Researcher: How does an antibody grip a mostly helical surface where oily side chains lie among acidic and basic ones? It has to cover the former while leaving the charges a partner or access to water. Our target is an archaeal Toprim domain-containing protein, or possibly one domain of it.

The target sequence is: MNDEKFLSLLDSLIEINENTPVIVEGIRDEKALRKIGLKGKIIIFNRGKSLYDFSEIISNLYNEVIILFDNDRRGRYLTRYVSRILESKGVRVNLEYRDFIFSMLEMKGIEEISTFYEESIERRINGKRRRMQ

The starting Fv is: VH: EVQLVESGGGLVQPGGSLRLSCAASGFTIRGYWIHWVRQAPGKGLEWVAYISLSVRLKSYADSVKGRFTISADTSKNTAYLQMNSLRAEDTAVYYCARNLSSKVLALAYWGQGTLVTVSS VL: DIQMTQSPSSLSASVGDRVTITCRASQSVRSHLAWYQQKPGKAPKLLIYSASSLQSGVPSRFSGSRSGTDFTLTISSLQPEDFATYYCQQSWSSSYTFGQGTKVEIK

Predicted structure:
């Protein structure tokens, strides 16, 4: 895995989240994102609303969102459906963090992201010590 | 129709500066990755830099780090390459290029190139 | 940086020949590998992306394959218009390095 590219992407995600909400499937995903340093708005889909009602509420509050649903059948379905509704209501939907993360990692769900982050940080620290020697 | 048009090339002395522009049409640069790739006369392709506005990333080849800066202006749908402390080995045709899609980063669309000559 | 080593540096072949060009990555790039064709005085043209996927509008005589860190571009029946220089490029790391190129000459 390319740790420099991954860590840079996560730093970018942390920064953009200060002003842009990130939408996830569940509380475990939110916890993992908080663990890596996201401090902005994280919206959990799984709140007992229909996809349309959920998306309409989001469209009334935000002009841009980042979608981070899992890379399984349900997550891809949710991504497609929620994106279509939000875009139809004029919301800019950013899927590139999701696409880039899942292209770089053998990760099944967003909740695993903190583990991958910690491993990448450890490898970077070890690499710096070796170069200094 | 996707189109990229480079401009700003020319003759410059070593140590000088130039700013290249990559004007995009047929798509919005915010949703894509814009690269600069150069080719010295008679030589192969050398990747120089990219910018992604959607994920707010920049990256540079080691040969240009600290001297070149990539940027973009979404209101003008244009990417830029600011080249400082130019050297003779920076002489090349500079292409801008765009990735195929958000899932595929291969360079599907290319401009015509603009020539930069660094000569004393 | 991930280094991409192409071989051969040049080759000559006849129309109708099967031509194979290889590219070796210094470390894994998974399938994040593209092939480009460049003719003199022109910008490069994307042929293959994701190691083996054929770009729209590219003739089916072009194909790509991967075995670990070794990648192959194959032209199944060389045509006169295939005279060009071919480059591989990885897009896995933050440095999008190209191979040094392979010049194909038709005799």

Modeller: Every structure and outcome here is a model's prediction, with no assay measurement behind it. Numbering is sequential along each chain. Binder residues carry VH or VL, and the others are the target's.

Researcher: VL H32, in CDR-L1, only grazes target S103. What does H to N at position 32 do?

Modeller: Predicted binding is unchanged. The asparagine makes no lasting contact, so the histidine probably contributes little in this setting. The parent sequence stays.

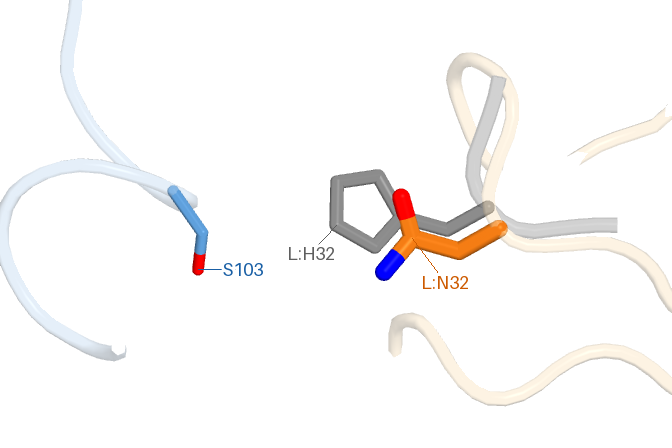
VL H to N at position 32 near target S103, with the old side chain gray, the new one orange and the target blue. Here and below, any dashes link polar atoms that lie close in one sampled model; the text follows the consensus of the predictions, so the two can differ.

Researcher: Consider two VL edits together, H to Q at position 32 and W to Y at position 92. The tryptophan, in CDR-L3, rests against target N2 and M104.

Modeller: This mutant is level with the parent sequence in silico, and neither edit is kept. The glutamine still just brushes S103. The tyrosine lies against M1 and N2, hydrogen bonds to their backbone and makes a backbone hydrogen bond to K5. These gains may offset the lost M104 contact.

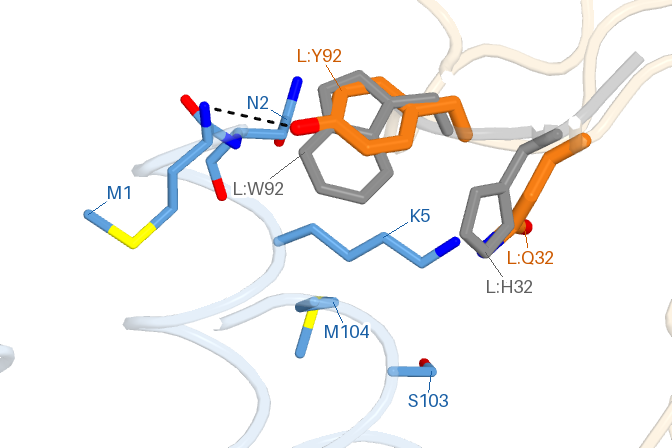
VL W to Y at position 92 and H to Q at position 32, with target M1, N2, K5, S103 and M104.

Researcher: VH S52, in CDR-H2, has slight contact with target E96. What about S to R at position 52?

Modeller: Predicted binding is sharply reduced, and no reliable bound structure emerges. Arginine could in principle pair with glutamate, but there may be no room for so long a side chain. Serine stays.

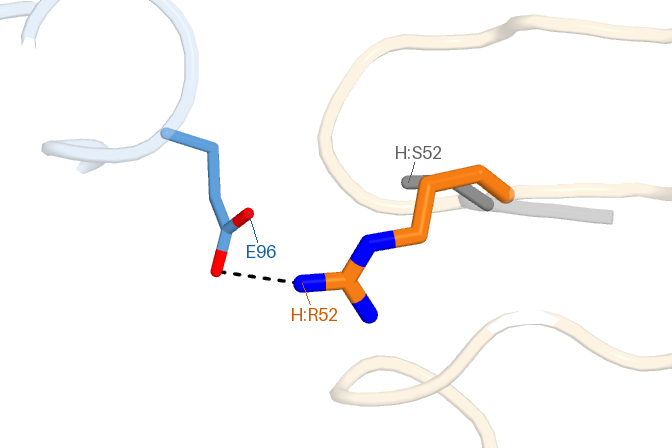
VH S to R at position 52, with target E96.

Researcher: VL R30, in CDR-L1, hydrogen bonds to the backbone of target M104. What follows from R to L at position 30?

Modeller: The mutant badly underperforms in silico, with its placement on the target uncertain. Leucine's side chain cannot donate a hydrogen bond, and it lacks the positive charge that may suit this helix end beside E106. Arginine is retained.

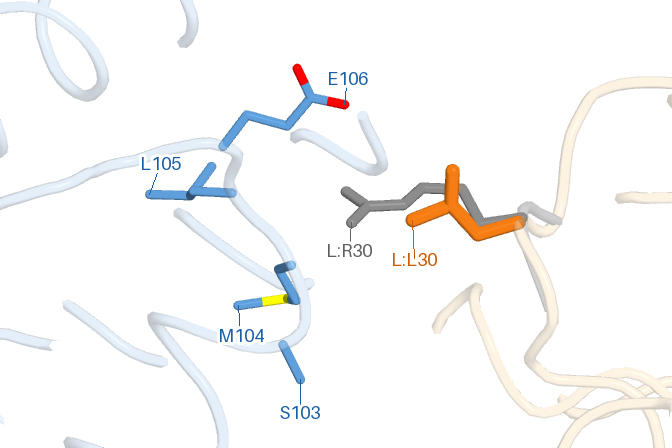
VL R to L at position 30, overlaid on the earlier design's pose, with target S103, M104, L105 and E106.

Researcher: VH L105, in CDR-H3, sits against target F100. How does L to Q at position 105 fare?

Modeller: Predicted binding is improved, and this becomes the parent sequence. The glutamine has no steady target contact, while VH S102 gains close contact with D99. The loop may settle differently, but the contacts do not clearly explain the gain.

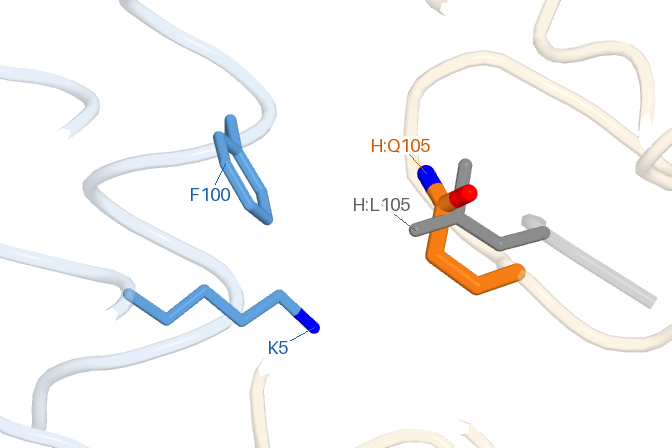
VH L to Q at position 105, with target K5 and F100.

Researcher: VH G31, in CDR-H1, just skims target E96. And G to S at position 31?

Modeller: That leaves predicted binding about the same, so the edit is not kept. Serine also only skims E96, although VH V55 gains a backbone hydrogen bond to Y97. The position seems to tolerate a side chain, with serine perhaps too short to reach a partner.

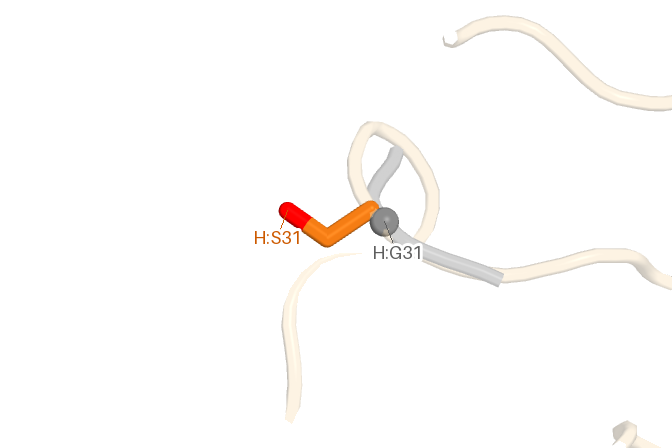
VH G to S at position 31, with no target residue near enough to draw.

Researcher: VH S54, in CDR-H2, makes a backbone hydrogen bond to target N94 and leans on E96. What comes of S to G at position 54?

Modeller: It outperforms the parent sequence in silico and replaces it. The N94 bond survives while the E96 contact goes. The backbone is probably what matters here, and glycine may let the loop fit more easily against the target strand.

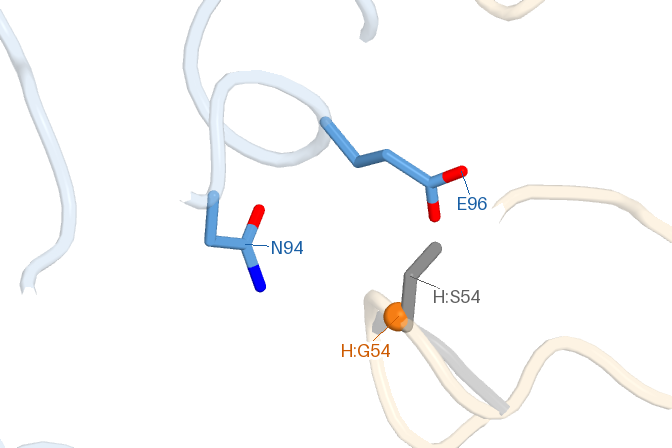
VH S to G at position 54, with target N94 and E96.

Researcher: That glycine's contact is its backbone bond to N94. What about G to W at VH position 54?

Modeller: Predicted binding is greatly reduced, and the model finds no convincing way to dock it. An indole ring probably crowds the strand, which fits glycine doing better than serine. Glycine remains.

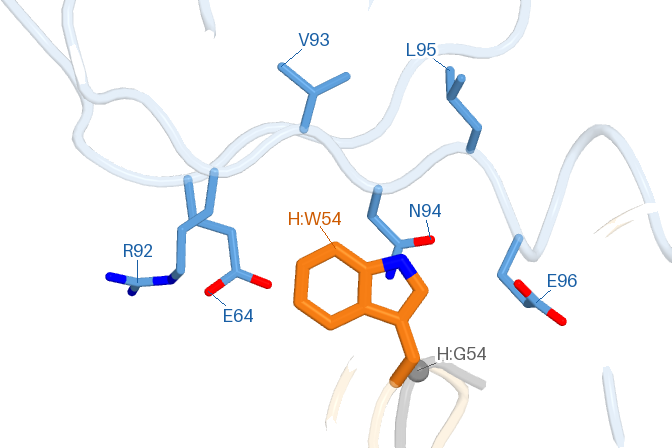
VH G to W at position 54, with target E64 and the stretch from R92 to E96.

Researcher: Take two VH edits, L to V at position 57 and S to N at position 102. The leucine, in CDR-H2, covers target S8 and L9. The serine, in CDR-H3, nestles against D99 and hydrogen bonds to it.

Modeller: Together they underperform by a wide margin in silico and are dropped. The shorter valine hardly reaches S8, L9 and S12, and the asparagine leaves D99 to rest against E96. Either loss could be responsible, and this mutant cannot separate them.

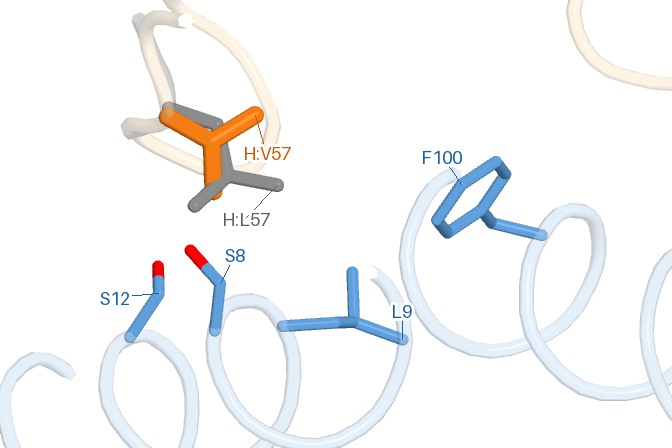
VH L to V at position 57, with target S8, L9, S12 and F100.

Researcher: VL S94, in CDR-L3, now has only glancing contact with target N2, E4 and K5. What does S to D at position 94 give?

Modeller: No real change in predicted binding, so serine stays. The aspartate settles against K5 without forming a salt bridge, and VL Y96 loses its packing against that lysine. One contact may simply be traded for another.

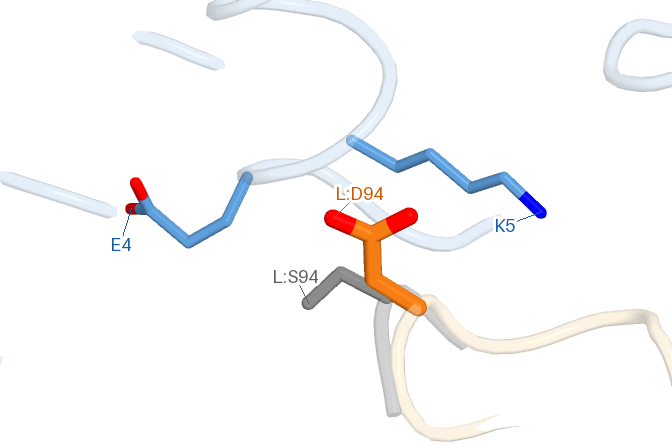
VL S to D at position 94, with target E4 and K5.

Researcher: VH R56, in CDR-H2, lies against target I16. How about R to S at position 56?

Modeller: Predicted binding is reduced, and the edit is discarded. Serine loses I16 and only brushes S12 and Y97. The arginine's long hydrocarbon stem probably serves as a nonpolar cover for the isoleucine.

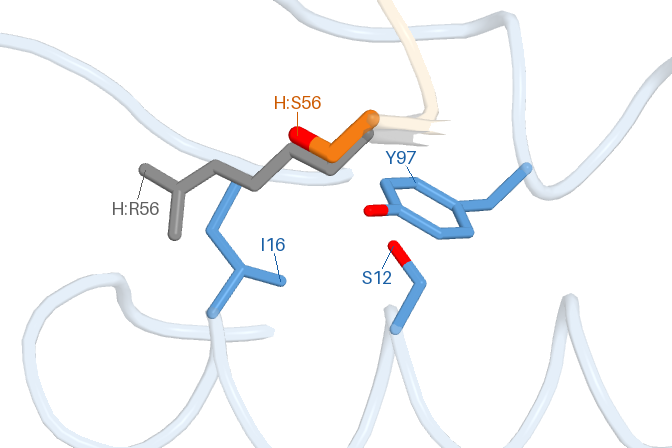
VH R to S at position 56, with target S12, I16 and Y97.

Researcher: Now pair G to R at VH position 31 with Y to H at VL position 96. The glycine skims target E96, and the tyrosine, in CDR-L3, both touches K5 and hydrogen bonds to it.

Modeller: With both edits, predicted binding is improved, giving a new parent sequence. The arginine forms a salt bridge with E87, and the histidine keeps the K5 hydrogen bond. VH K103 gains contact with S103, and VH Q105 and VL H32 meet M104 as VL W92 leaves it. The salt bridge is a plausible cause, but neither edit appears alone, so neither can take the credit.

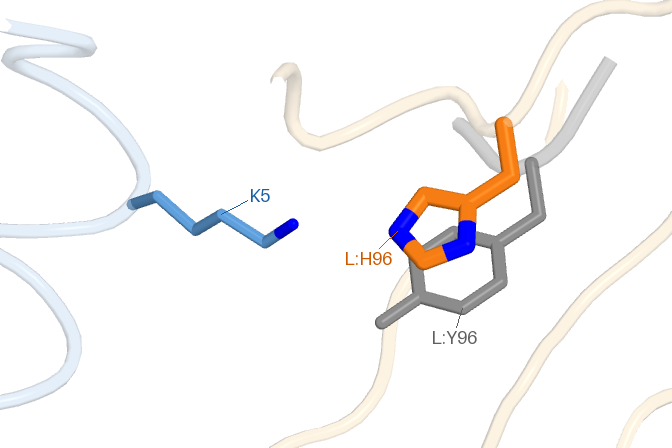
VL Y to H at position 96, with target K5.

Researcher: VH K103, in CDR-H3, runs alongside target D99 and S103. What is the effect of K to H at position 103?

Modeller: A large reduction in predicted binding, so lysine stays. Histidine keeps D99 but loses S103. VH Q105 and VL H32 lose M104 as VL W92 regains it, and VL H32 also loses a hydrogen bond to E106. Lysine's reach and charge may help hold this whole patch in place.

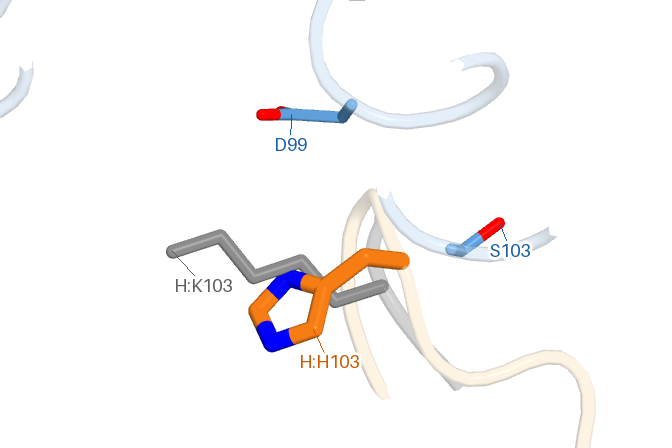
VH K to H at position 103, with target D99 and S103.

Researcher: VL S91, in CDR-L3, makes a backbone hydrogen bond to target K5. And S to N at position 91?

Modeller: This mutant underperforms in silico and is not kept. The K5 bond persists, so the contacts leave the loss unexplained.

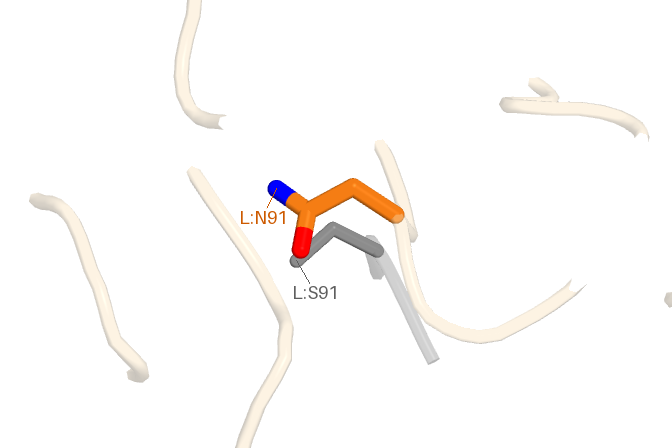
VL S to N at position 91, with no target residue near enough to draw.

Researcher: Which design comes out best overall?

Modeller: The one carrying G to R at position 31, S to G at position 54 and L to Q at position 105 in VH, plus Y to H at position 96 in VL. Its predicted binding is greatly improved over the start, and its interface is modelled with confidence.

Its sequence is: VH: EVQLVESGGGLVQPGGSLRLSCAASGFTIRRYWIHWVRQAPGKGLEWVAYISLGVRLKSYADSVKGRFTISADTSKNTAYLQMNSLRAEDTAVYYCARNLSSKVQALAYWGQGTLVTVSS VL: DIQMTQSPSSLSASVGDRVTITCRASQSVRSHLAWYQQKPGKAPKLLIYSASSLQSGVPSRFSGSRSGTDFTLTISSLQPEDFATYYCQQSWSSSHTFGQGTKVEIK

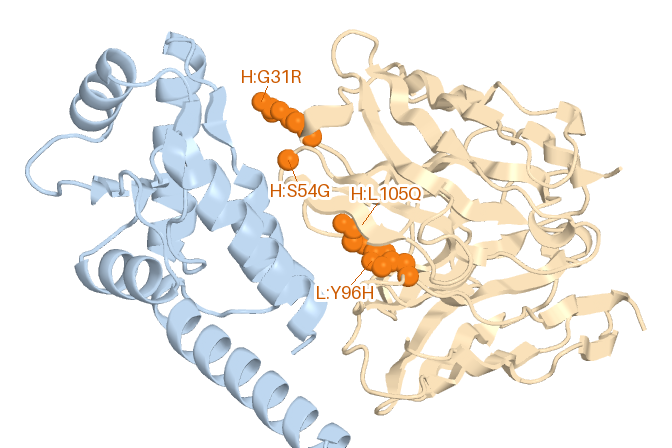
The whole final complex, with the target pale blue, the binder pale orange and side chains that differ from the start as orange spheres.

Researcher: What does this target want from a binder?

Modeller: The predictions favor nonpolar cover in the middle, with VH W33, V55 and L57 gathered around target F100, VH V55 also against L9, and the long stem of VH R56 over I16. They favor small residues at VH 52 and 54, where glycine bonds to N94 through its backbone.

Around this, they favor polar partners. VH S102 and K103 meet D99, VH Q105 meets M104, and VL R30 forms a salt bridge with E106. VL S91 and H96 hydrogen bond to K5, and VH R31 pairs with E87, though the separate worth of VH R31 and VL H96 is unknown.

The predictions argue against bulk at VH 52 or 54, asparagine at VL 91, the joint edit at VH 57 and 102, and trading the long basic side chains at VH 56, VH 103 or VL 30 for shorter, largely uncharged ones.